Designing a minibinder against a DOMON-like domain-containing protein

The target is a DOMON-like domain-containing protein from unclassified Gammaproteobacteria.

Target sequence: MQIASLQPHPDTPCSAVKAIQVLLRFRPDGALLLDYRIEGDMVALRIPDPVPPARVDGLWQHTCLEAFVMAGEGPGYREFNLSPSGAWQAYDFRGYRDGGEPAAIALSPSLCGRSPQACSLAVALSPLPPGPVLRLGLSAVIEETNGRLSYWALRHPSGRPDFHYTGAFALTLEQLA

Starting binder: GEEEVVYSEEIQEMMDDFADMFQDYVEEHGPDGIDEEDPEYQKLFKIYRYLQERGGDDFEDFLRRFRRRRRRRRRRR

This is the structural model for those sequences.
């Protein structure tokens, strides 16, 4: 079990957000549990209202929490998009932005409450690719009430926000069956 | 008003796991043997702070109930 902190891209600062943290843990059945917490001034942010859980494309156009899971050195990976509304999507890629077909999985994100100071969301990611090592990217798109977007990630290795770049998959996780 | 803190199944599992990890750490090192610079202790403390912020008083009540339950399941030392 560990905590990761996301950093805003230097070109897209957002003073309304104090921190974005993710608590990570493997479940005994092999699923990866993630709990995201956005801390800050929620009134200054555009956080989508709760909806019945459903697959929705284009969630990244608004406030959206994200995970990228790659086996070993790839080149394939799966992108997860998790809206604070409970809407979600997952896409399979054969390599850097190559593919993007909906993944044949089901998710049940849990909305974990909102306050003026925080917004949280939890999910179990399953199935994961087999193998001893996973590379994980974690990121978020934050929309302010004026429509401005900021891009948050574990690492920003390029000069532009680019969550799909494998240099942004900054966590290495051991899968111990 | 403020929304009630709601525990998901996922966060409940994380709280349970943390409580086991923390109790095992304390039993192995004892309260007088805890080194704040120990990397394992620092990891546990970061997780504790995260869960404290998520659960507040409910998390502290959970830890108190967990210690009672753990003590009843384990023999006294």
């Amino acid at each position: 079990m560990q905590i990761a902190s996301l950093q805003p891209h230097p070109d897209t600062p957002c003073s309304a957000v104090k921190a974005i943290q993710v608590l990570l843990r493997f479940r005994p059945d092999g699923a990866l549990l993630l709990d995201y917490r956005i801390e800050g001034d929620m009134v200054a942010l555009r956080i989508p209202d709760p909806v019945p859980p459903a697959r929705v494309d284009g969630l990244w156009q608004h406030t959206c929490l994200e995970a990228f899971v790659m086996a070993g050195e790839g080149p394939g990976y799966r992108e997860f998009n998790l809206s604070p509304s409970g809407a979600w999507q997952a896409y399979d890629f054969r390599g850097y932005r190559d593919g993007g077909e909906p993944a044949a999985i089901a998710l049940s994100p849990s909305l974990c409450g909102r306050s003026p100071q925080a917004c949280s969301l939890a999910v179990a990611l399953s199935p994961l690719p087999p193998g001893p090592v996973l590379r994980l990217g974690l990121s978020a798109v934050i929309e302010e009430t004026n429509g401005r977007l900021s891009y948050w990630a574990l690492r920003h290795p390029s000069g532009r926000p680019d969550f799909h770049y494998t240099g942004a998959f900054a966590l290495t996780l051991e899968q111990l069956a | 008003g403020e929304e009630e803190v709601v525990y998901s199944e996922e966060i409940q599992e994380m709280m349970d796991d943390f409580a086991d990890m923390f109790q095992d750490y304390v039993e192995e090192h004892g309260p007088d043997g805890i080194d704040e610079e120990d990397p394992e202790y620092q990891k546990l403390f970061k997780i504790y702070r995260y869960l404290q912020e998520r659960g507040g008083d409910d998390f502290e009540d959970f830890l108190r109930r967990f210690r009672r339950r753990r003590r009843r399941r384990r023999r006294r030392r």

Every structure and outcome here comes from computer prediction rather than from an assay.

We want a binder at least as good as the starting design. Does Met14→Tyr + Asp17→Ile + Tyr50→Val + Arg54→Lys clear that bar? No, its predicted binding falls far short, and the model cannot place it reliably on the target. In the starting binder's first helix, Met14 rests on the target's Leu23 and Leu33, and Asp17 forms a salt bridge with the target's Arg25. In the second helix, Tyr50 hydrogen-bonds to the target's Asp35, and Arg54 pairs with the same acid. Disturbing both helices may be too much, but no single edit can be blamed.

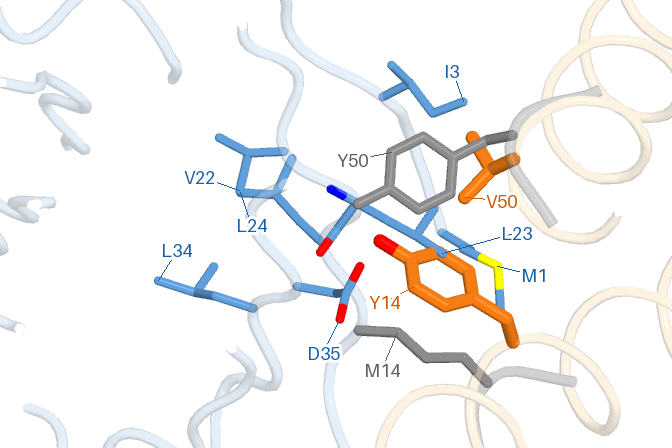
Met14→Tyr and Tyr50→Val are overlaid on the earlier pose, with old side chains in gray, new ones in orange and target residues, including Leu23 and Asp35, in blue. Each close-up shows one of several predicted models, with close polar atoms joined by dashes; the text goes by what most predictions agree on, which may be fewer bonds.

What is the net effect of Arg54→Met alone? A loss in predicted binding. Methionine keeps the contacts with the target's Arg37 and Ser120, but has no charge to pair with its Asp35. The missing salt bridge is the likely cost, and the starting design stays.

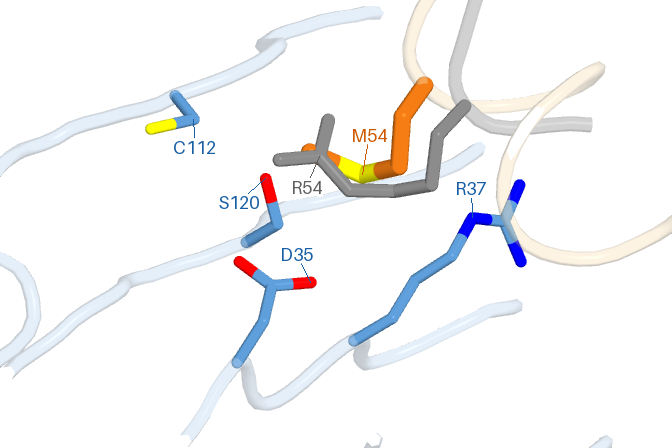
Arg54→Met is shown with the target's Asp35, Arg37, Cys112 and Ser120.

Does predicted binding rise after Glu3→Gln? No, it stays about flat. This position lies in a loop near the binder's N-terminus, where neither side chain makes lasting contact with the target. The edit is not kept.

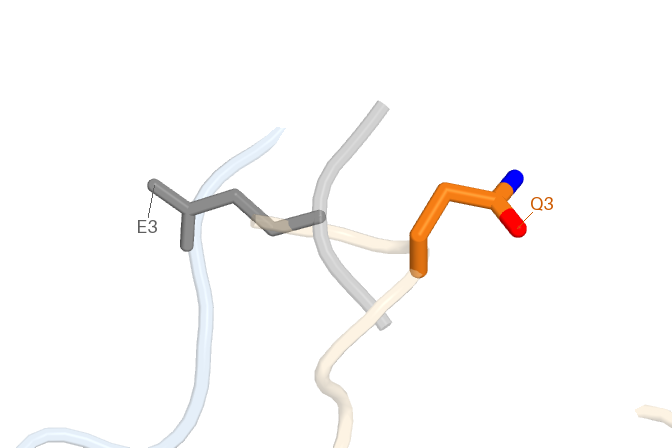
Glu3→Gln is shown with the old binder overlaid on the new pose and no target residue close enough to draw.

Does Glu13→Phe + Glu53→Arg at least match the starting design? Yes, and it surpasses it in predicted binding. On the first helix, Glu13 gives up a salt bridge with the target's Arg27, while the new ring lies against the target's Arg25, Arg27, Pro28 and Leu33. Arginine's long stem and flat tip can make a good surface for an aromatic ring.

On the second helix, Glu53 pairs with the target's Arg37 but sits near its like-charged Glu39, whereas Arg53 forms a salt bridge with Glu39. The binder's Lys43 also gains a hydrogen bond to the backbone of the target's Met1. Either edit could contribute, and both are carried forward as the best design so far.

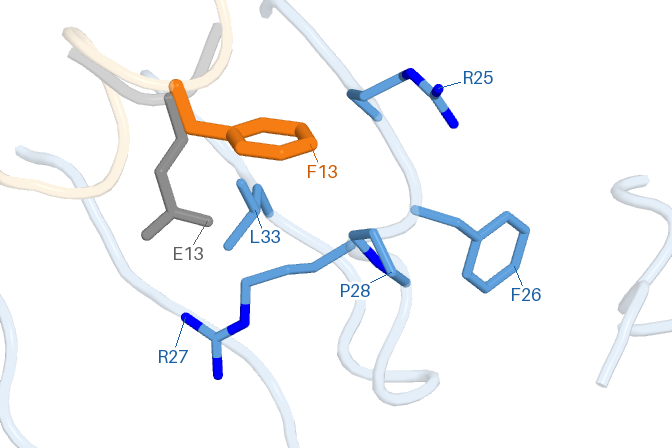
Glu13→Phe is shown with the target's Arg25, Phe26, Arg27, Pro28 and Leu33.

What does Met14→Leu do to the best design so far? It has essentially no net effect on predicted binding. The shorter leucine loses contact with the target's Met1 and Asp35 but still covers its Leu23, Arg25 and Leu33. Either hydrophobic side chain seems adequate, and Met14 stays for now.

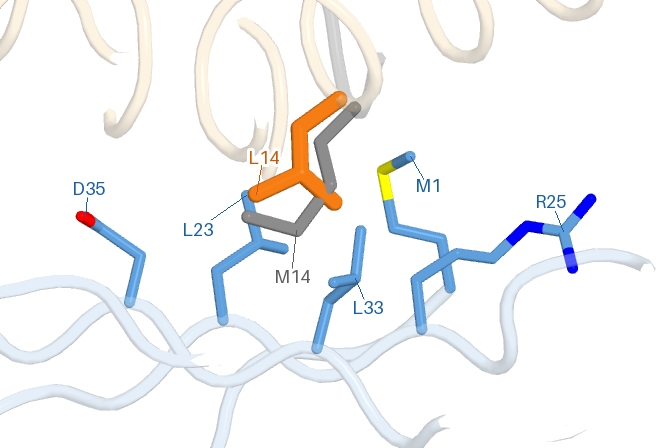
Met14→Leu is shown with the target's Met1, Leu23, Arg25, Leu33 and Asp35.

Is binding expected to rise after Glu3→Gln + Asp17→Tyr + Lys46→Tyr + Tyr50→Gln? No, it falls steeply, and no trustworthy pose emerges. Glu3→Gln was neutral earlier, and Lys46 only grazes the target's Ile3. Stronger suspects are the loss of Asp17's salt bridge and of the Tyr50 ring, which spans the target's Ile3, Gln21, Leu23, Asp35 and Arg37. The variant cannot separate these effects and is dropped.

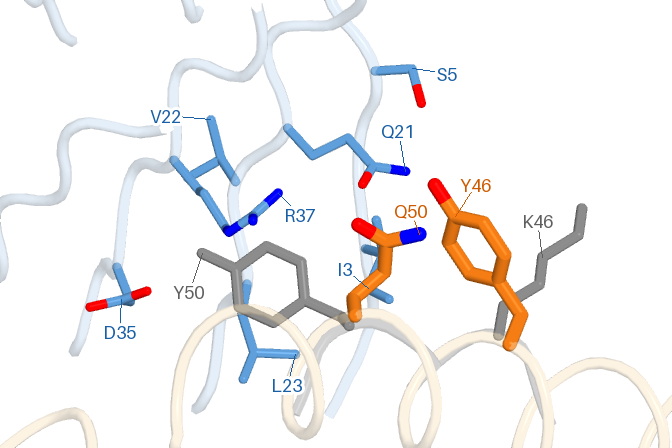
Tyr50→Gln and Lys46→Tyr are overlaid on the earlier pose near the target's Ile3, Gln21, Leu23, Asp35 and Arg37.

Can Ser8→Leu + Arg54→Lys hold level with the best design so far? No, it is predicted to be far worse, with an uncertain placement. Ser8, in the loop before the first helix, only brushes the target's Ser110, Cys112 and Ala122, and a bulkier leucine might crowd them. Lysine keeps the positive charge but lacks the branched tip with which Arg54 bonds to both Asp35 and Ser120 of the target. Either edit could be responsible, and neither is kept.

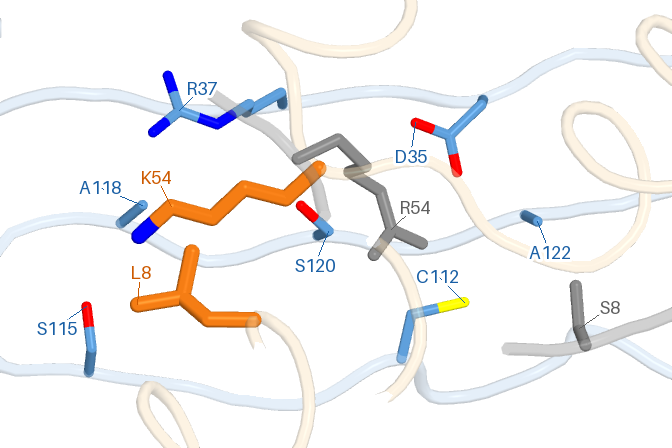
Arg54→Lys and Ser8→Leu are overlaid on the earlier pose near the target's Asp35, Cys112, Ser120 and Ala122.

What is the net result of Glu10→Pro? A gain in predicted binding. Glu10's hydrogen bond to the target's Ser110 disappears, but proline keeps the contacts with the target's Leu33 and Ala122 and adds Val123 and Ala124. Its compact ring plausibly suits this nonpolar patch, and proline is often well tolerated at the start of a helix. The binder's Glu9 also picks up a salt bridge with the target's Arg27. Pro10 joins the best design so far.

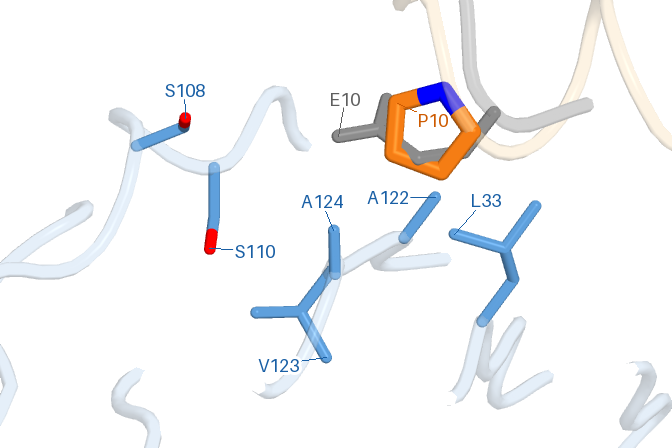
Glu10→Pro is shown with the target's Leu33, Ser110, Ala122, Val123 and Ala124.

Does predicted binding climb after Ile11→Leu + Met14→Leu + Asp17→Gly + Met21→Glu? Yes, it rises. All four edits lie in the first helix. Leu11 loses isoleucine's contacts with the target's Asp35 and Ala122, Leu14 still covers the target's Leu23 and Leu33, and Gly17 gives up the salt bridge to its Arg25. Glu21 stays against the target's Met1 and adds a hydrogen bond to its backbone.

Meanwhile, the binder's Phe13 gains a backbone hydrogen bond to the target's Arg25 and a contact with its Phe26, though Glu9 loses its salt bridge. The helix may be settling into a better fit, but no edit can take sole credit. All four enter the best design so far.

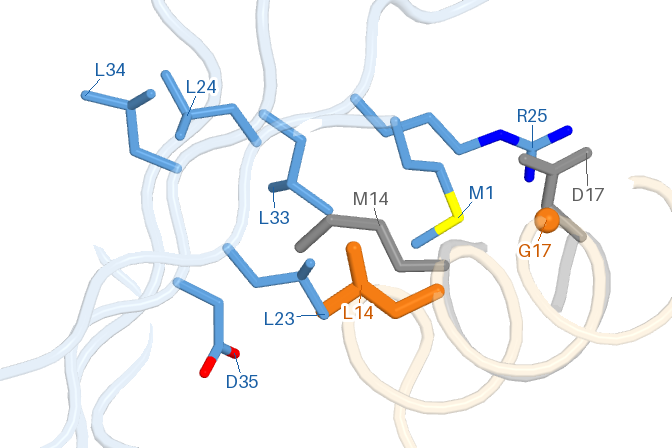
Met14→Leu and Asp17→Gly are shown with the target's Met1, Leu23, Arg25, Leu33 and Asp35.

Is Gly55→Val at least as good as the best design so far? No, it falls short in predicted binding and is dropped. Neither residue makes steady contact with the target from this spot on the second helix, so direct contacts do not explain the loss. Valine may strain the binder's local shape, since Phe13, Leu14 and Arg54 each lose a target contact.

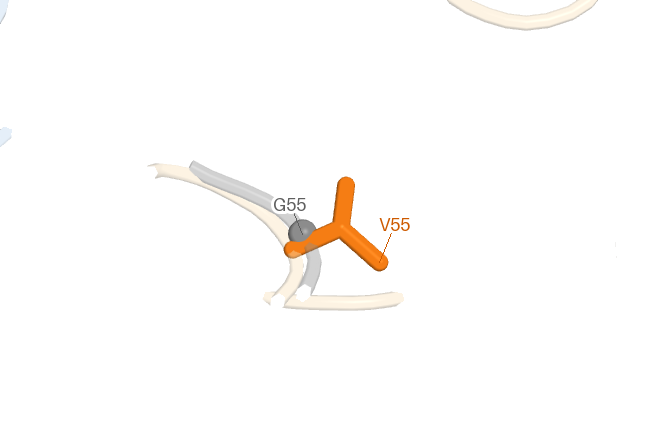
Gly55→Val is shown with no target residue close enough to draw.

What net change follows Asp20→Glu? Practically none in predicted binding. On the first helix, Asp20 hardly reaches the target's Arg25, while the longer glutamate forms a salt bridge with it. Such a pair may earn little when it competes with water, and Asp20 stays.

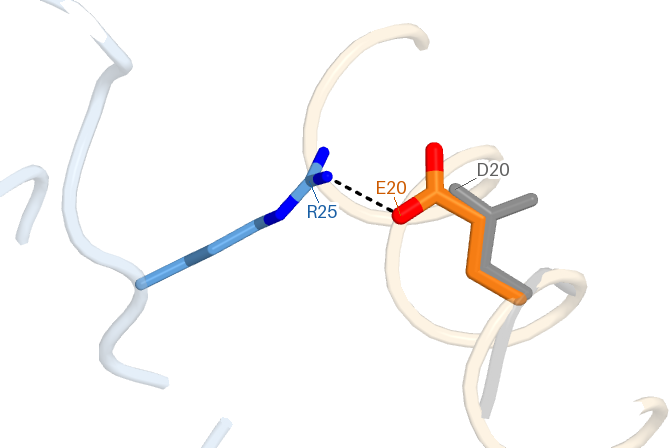
Asp20→Glu is shown with the target's Arg25.

Does modelled binding rise with Phe13→Leu? No, it falls. Leucine keeps only the target's Leu33, losing the stretch from Arg25 to Pro28 and the backbone hydrogen bond. The binder also shifts, and its Glu21 and Lys43 lose their hydrogen bonds to the target's Met1. This suggests that the broad ring helps set the whole pose, a job for which being hydrophobic is not enough. Phe13 stays.

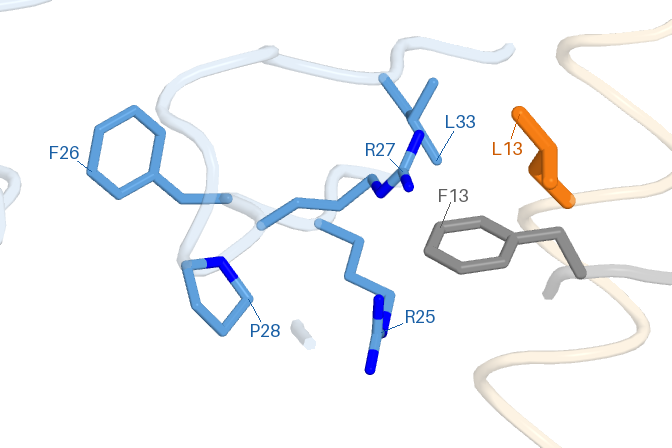
Phe13→Leu is shown with the target's Arg25, Phe26, Arg27, Pro28 and Leu33.

Does Phe13→Leu + Lys43→Arg + Lys46→Tyr + Arg53→Glu measure up to the best design so far? No, its predicted binding is far weaker. Leu13 touches only the target's Arg27 and Leu33. On the second helix, Arg43 preserves the bond to the target's Met1, Tyr46 adds one to its Gln21, and Glu53 switches partners from the target's Glu39 back to Arg37. The drop exceeds that of Phe13→Leu alone, so the other edits probably add to the harm, though their shares are unknown. None is kept.

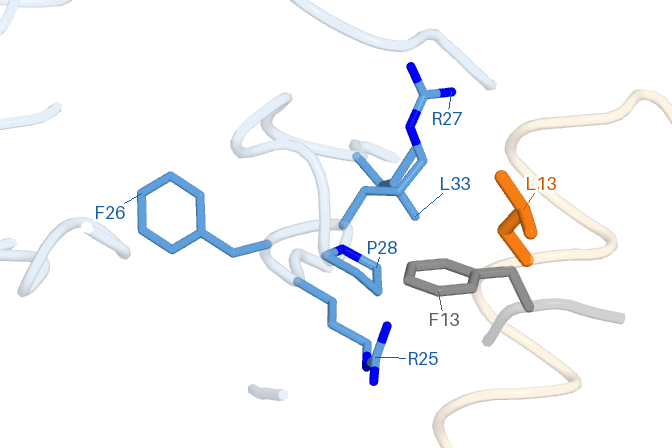
Phe13→Leu in this combined variant is shown with the target's Arg25, Arg27, Pro28 and Leu33.

What is the overall effect of Leu14→Arg + Phe18→Met + Asp20→Glu + Lys43→Phe? A large predicted loss, with no dependable pose. Arginine brings a charge to where Leu14 meets the target's hydrophobic Met1, Leu23 and Leu33, and phenylalanine cannot supply Lys43's side-chain hydrogen bond. These seem likelier causes than replacing Phe18, which only skims the target's Met1, or the previously neutral Asp20→Glu. The variant is set aside.

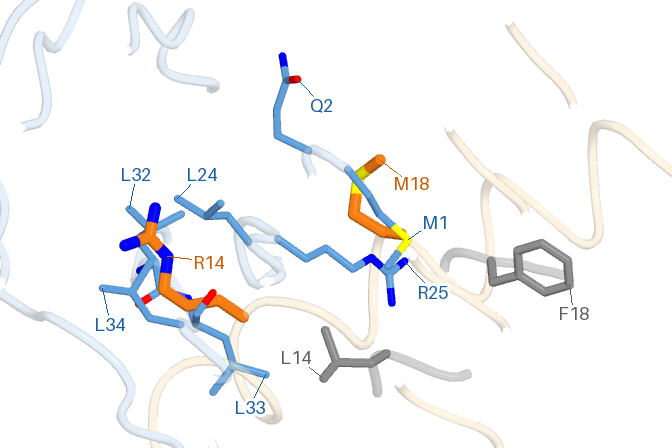
Leu14→Arg and Phe18→Met are overlaid on the earlier pose near the target's Met1, Arg25 and Leu33.

Does predicted binding improve after Phe13→Glu + Asp16→Trp + Asp20→Glu + Arg54→Thr? No, it falls. Glu13 restores the salt bridge with the target's Arg27 but gives up most of the ring's packing. Trp16 and Glu20 find no steady partner, and the short Thr54 loses the salt bridge to the target's Asp35. The result fits the earlier single edits at positions 13 and 54, and nothing is carried forward.

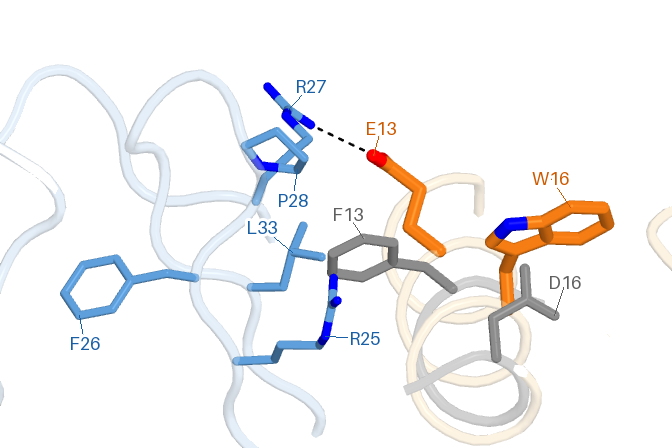
Phe13→Glu and Asp16→Trp are shown with the target's Arg25, Arg27, Pro28 and Leu33.

Does Tyr7→Ile + Tyr50→Phe at least equal the best design so far? No, it falls far short in predicted binding. Loop position 7 has no lasting target contact with either residue. Phe50 touches the same target residues as Tyr50 but, lacking the hydroxyl, loses the hydrogen bonds to the side chain and backbone of the target's Asp35. Covering that acid without bonding to it is the probable cost, although an indirect effect of Ile7 cannot be excluded.

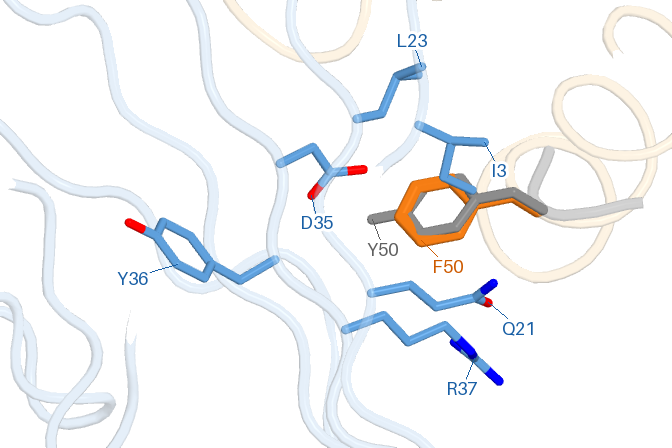
Tyr50→Phe is shown with the target's Ile3, Gln21, Leu23, Asp35 and Arg37.

The best design overall carries Glu10→Pro + Ile11→Leu + Glu13→Phe + Met14→Leu + Asp17→Gly + Met21→Glu + Glu53→Arg. It is predicted to bind far better than the starting design, and its interface is modelled with confidence.

Final binder: GEEEVVYSEPLQFLMDGFADEFQDYVEEHGPDGIDEEDPEYQKLFKIYRYLQRRGGDDFEDFLRRFRRRRRRRRRRR

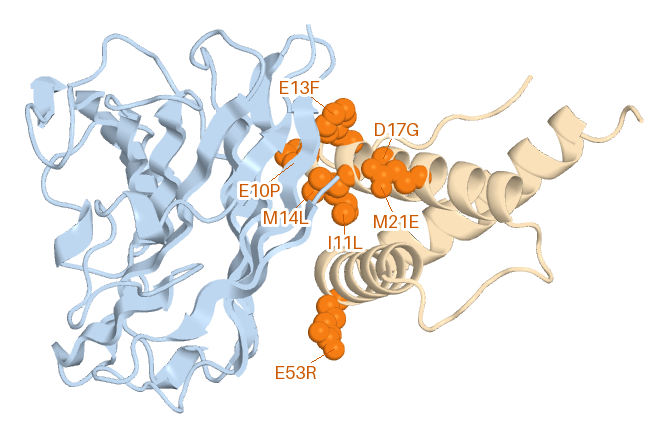
The whole final complex is shown with the target in pale blue, the binder in pale orange and the side chains that differ from the start as orange spheres.

Against this target, the predictions favor a first helix with proline at 10 beside the target's Leu33 and Ala122, phenylalanine at 13 across its Arg25 to Pro28 stretch, and leucine or methionine at 14 over its Leu23 and Leu33. On the second helix, they favor Tyr50 and Arg54, both bonding to the target's Asp35, and, less certainly, Arg53 facing its Glu39. The binder's hydrophobic Ile47 and Leu51 cover the target's Leu23, while Glu21 and Lys43 hold the backbone of its Met1, though none of these was tested alone.

The predictions argue against losing the ring at 13 or the arginine at 54, against valine at 55, and probably against removing the hydroxyl at 50 or putting a charge at 14. An extra salt bridge to the target's Arg25 brings no predicted gain by itself.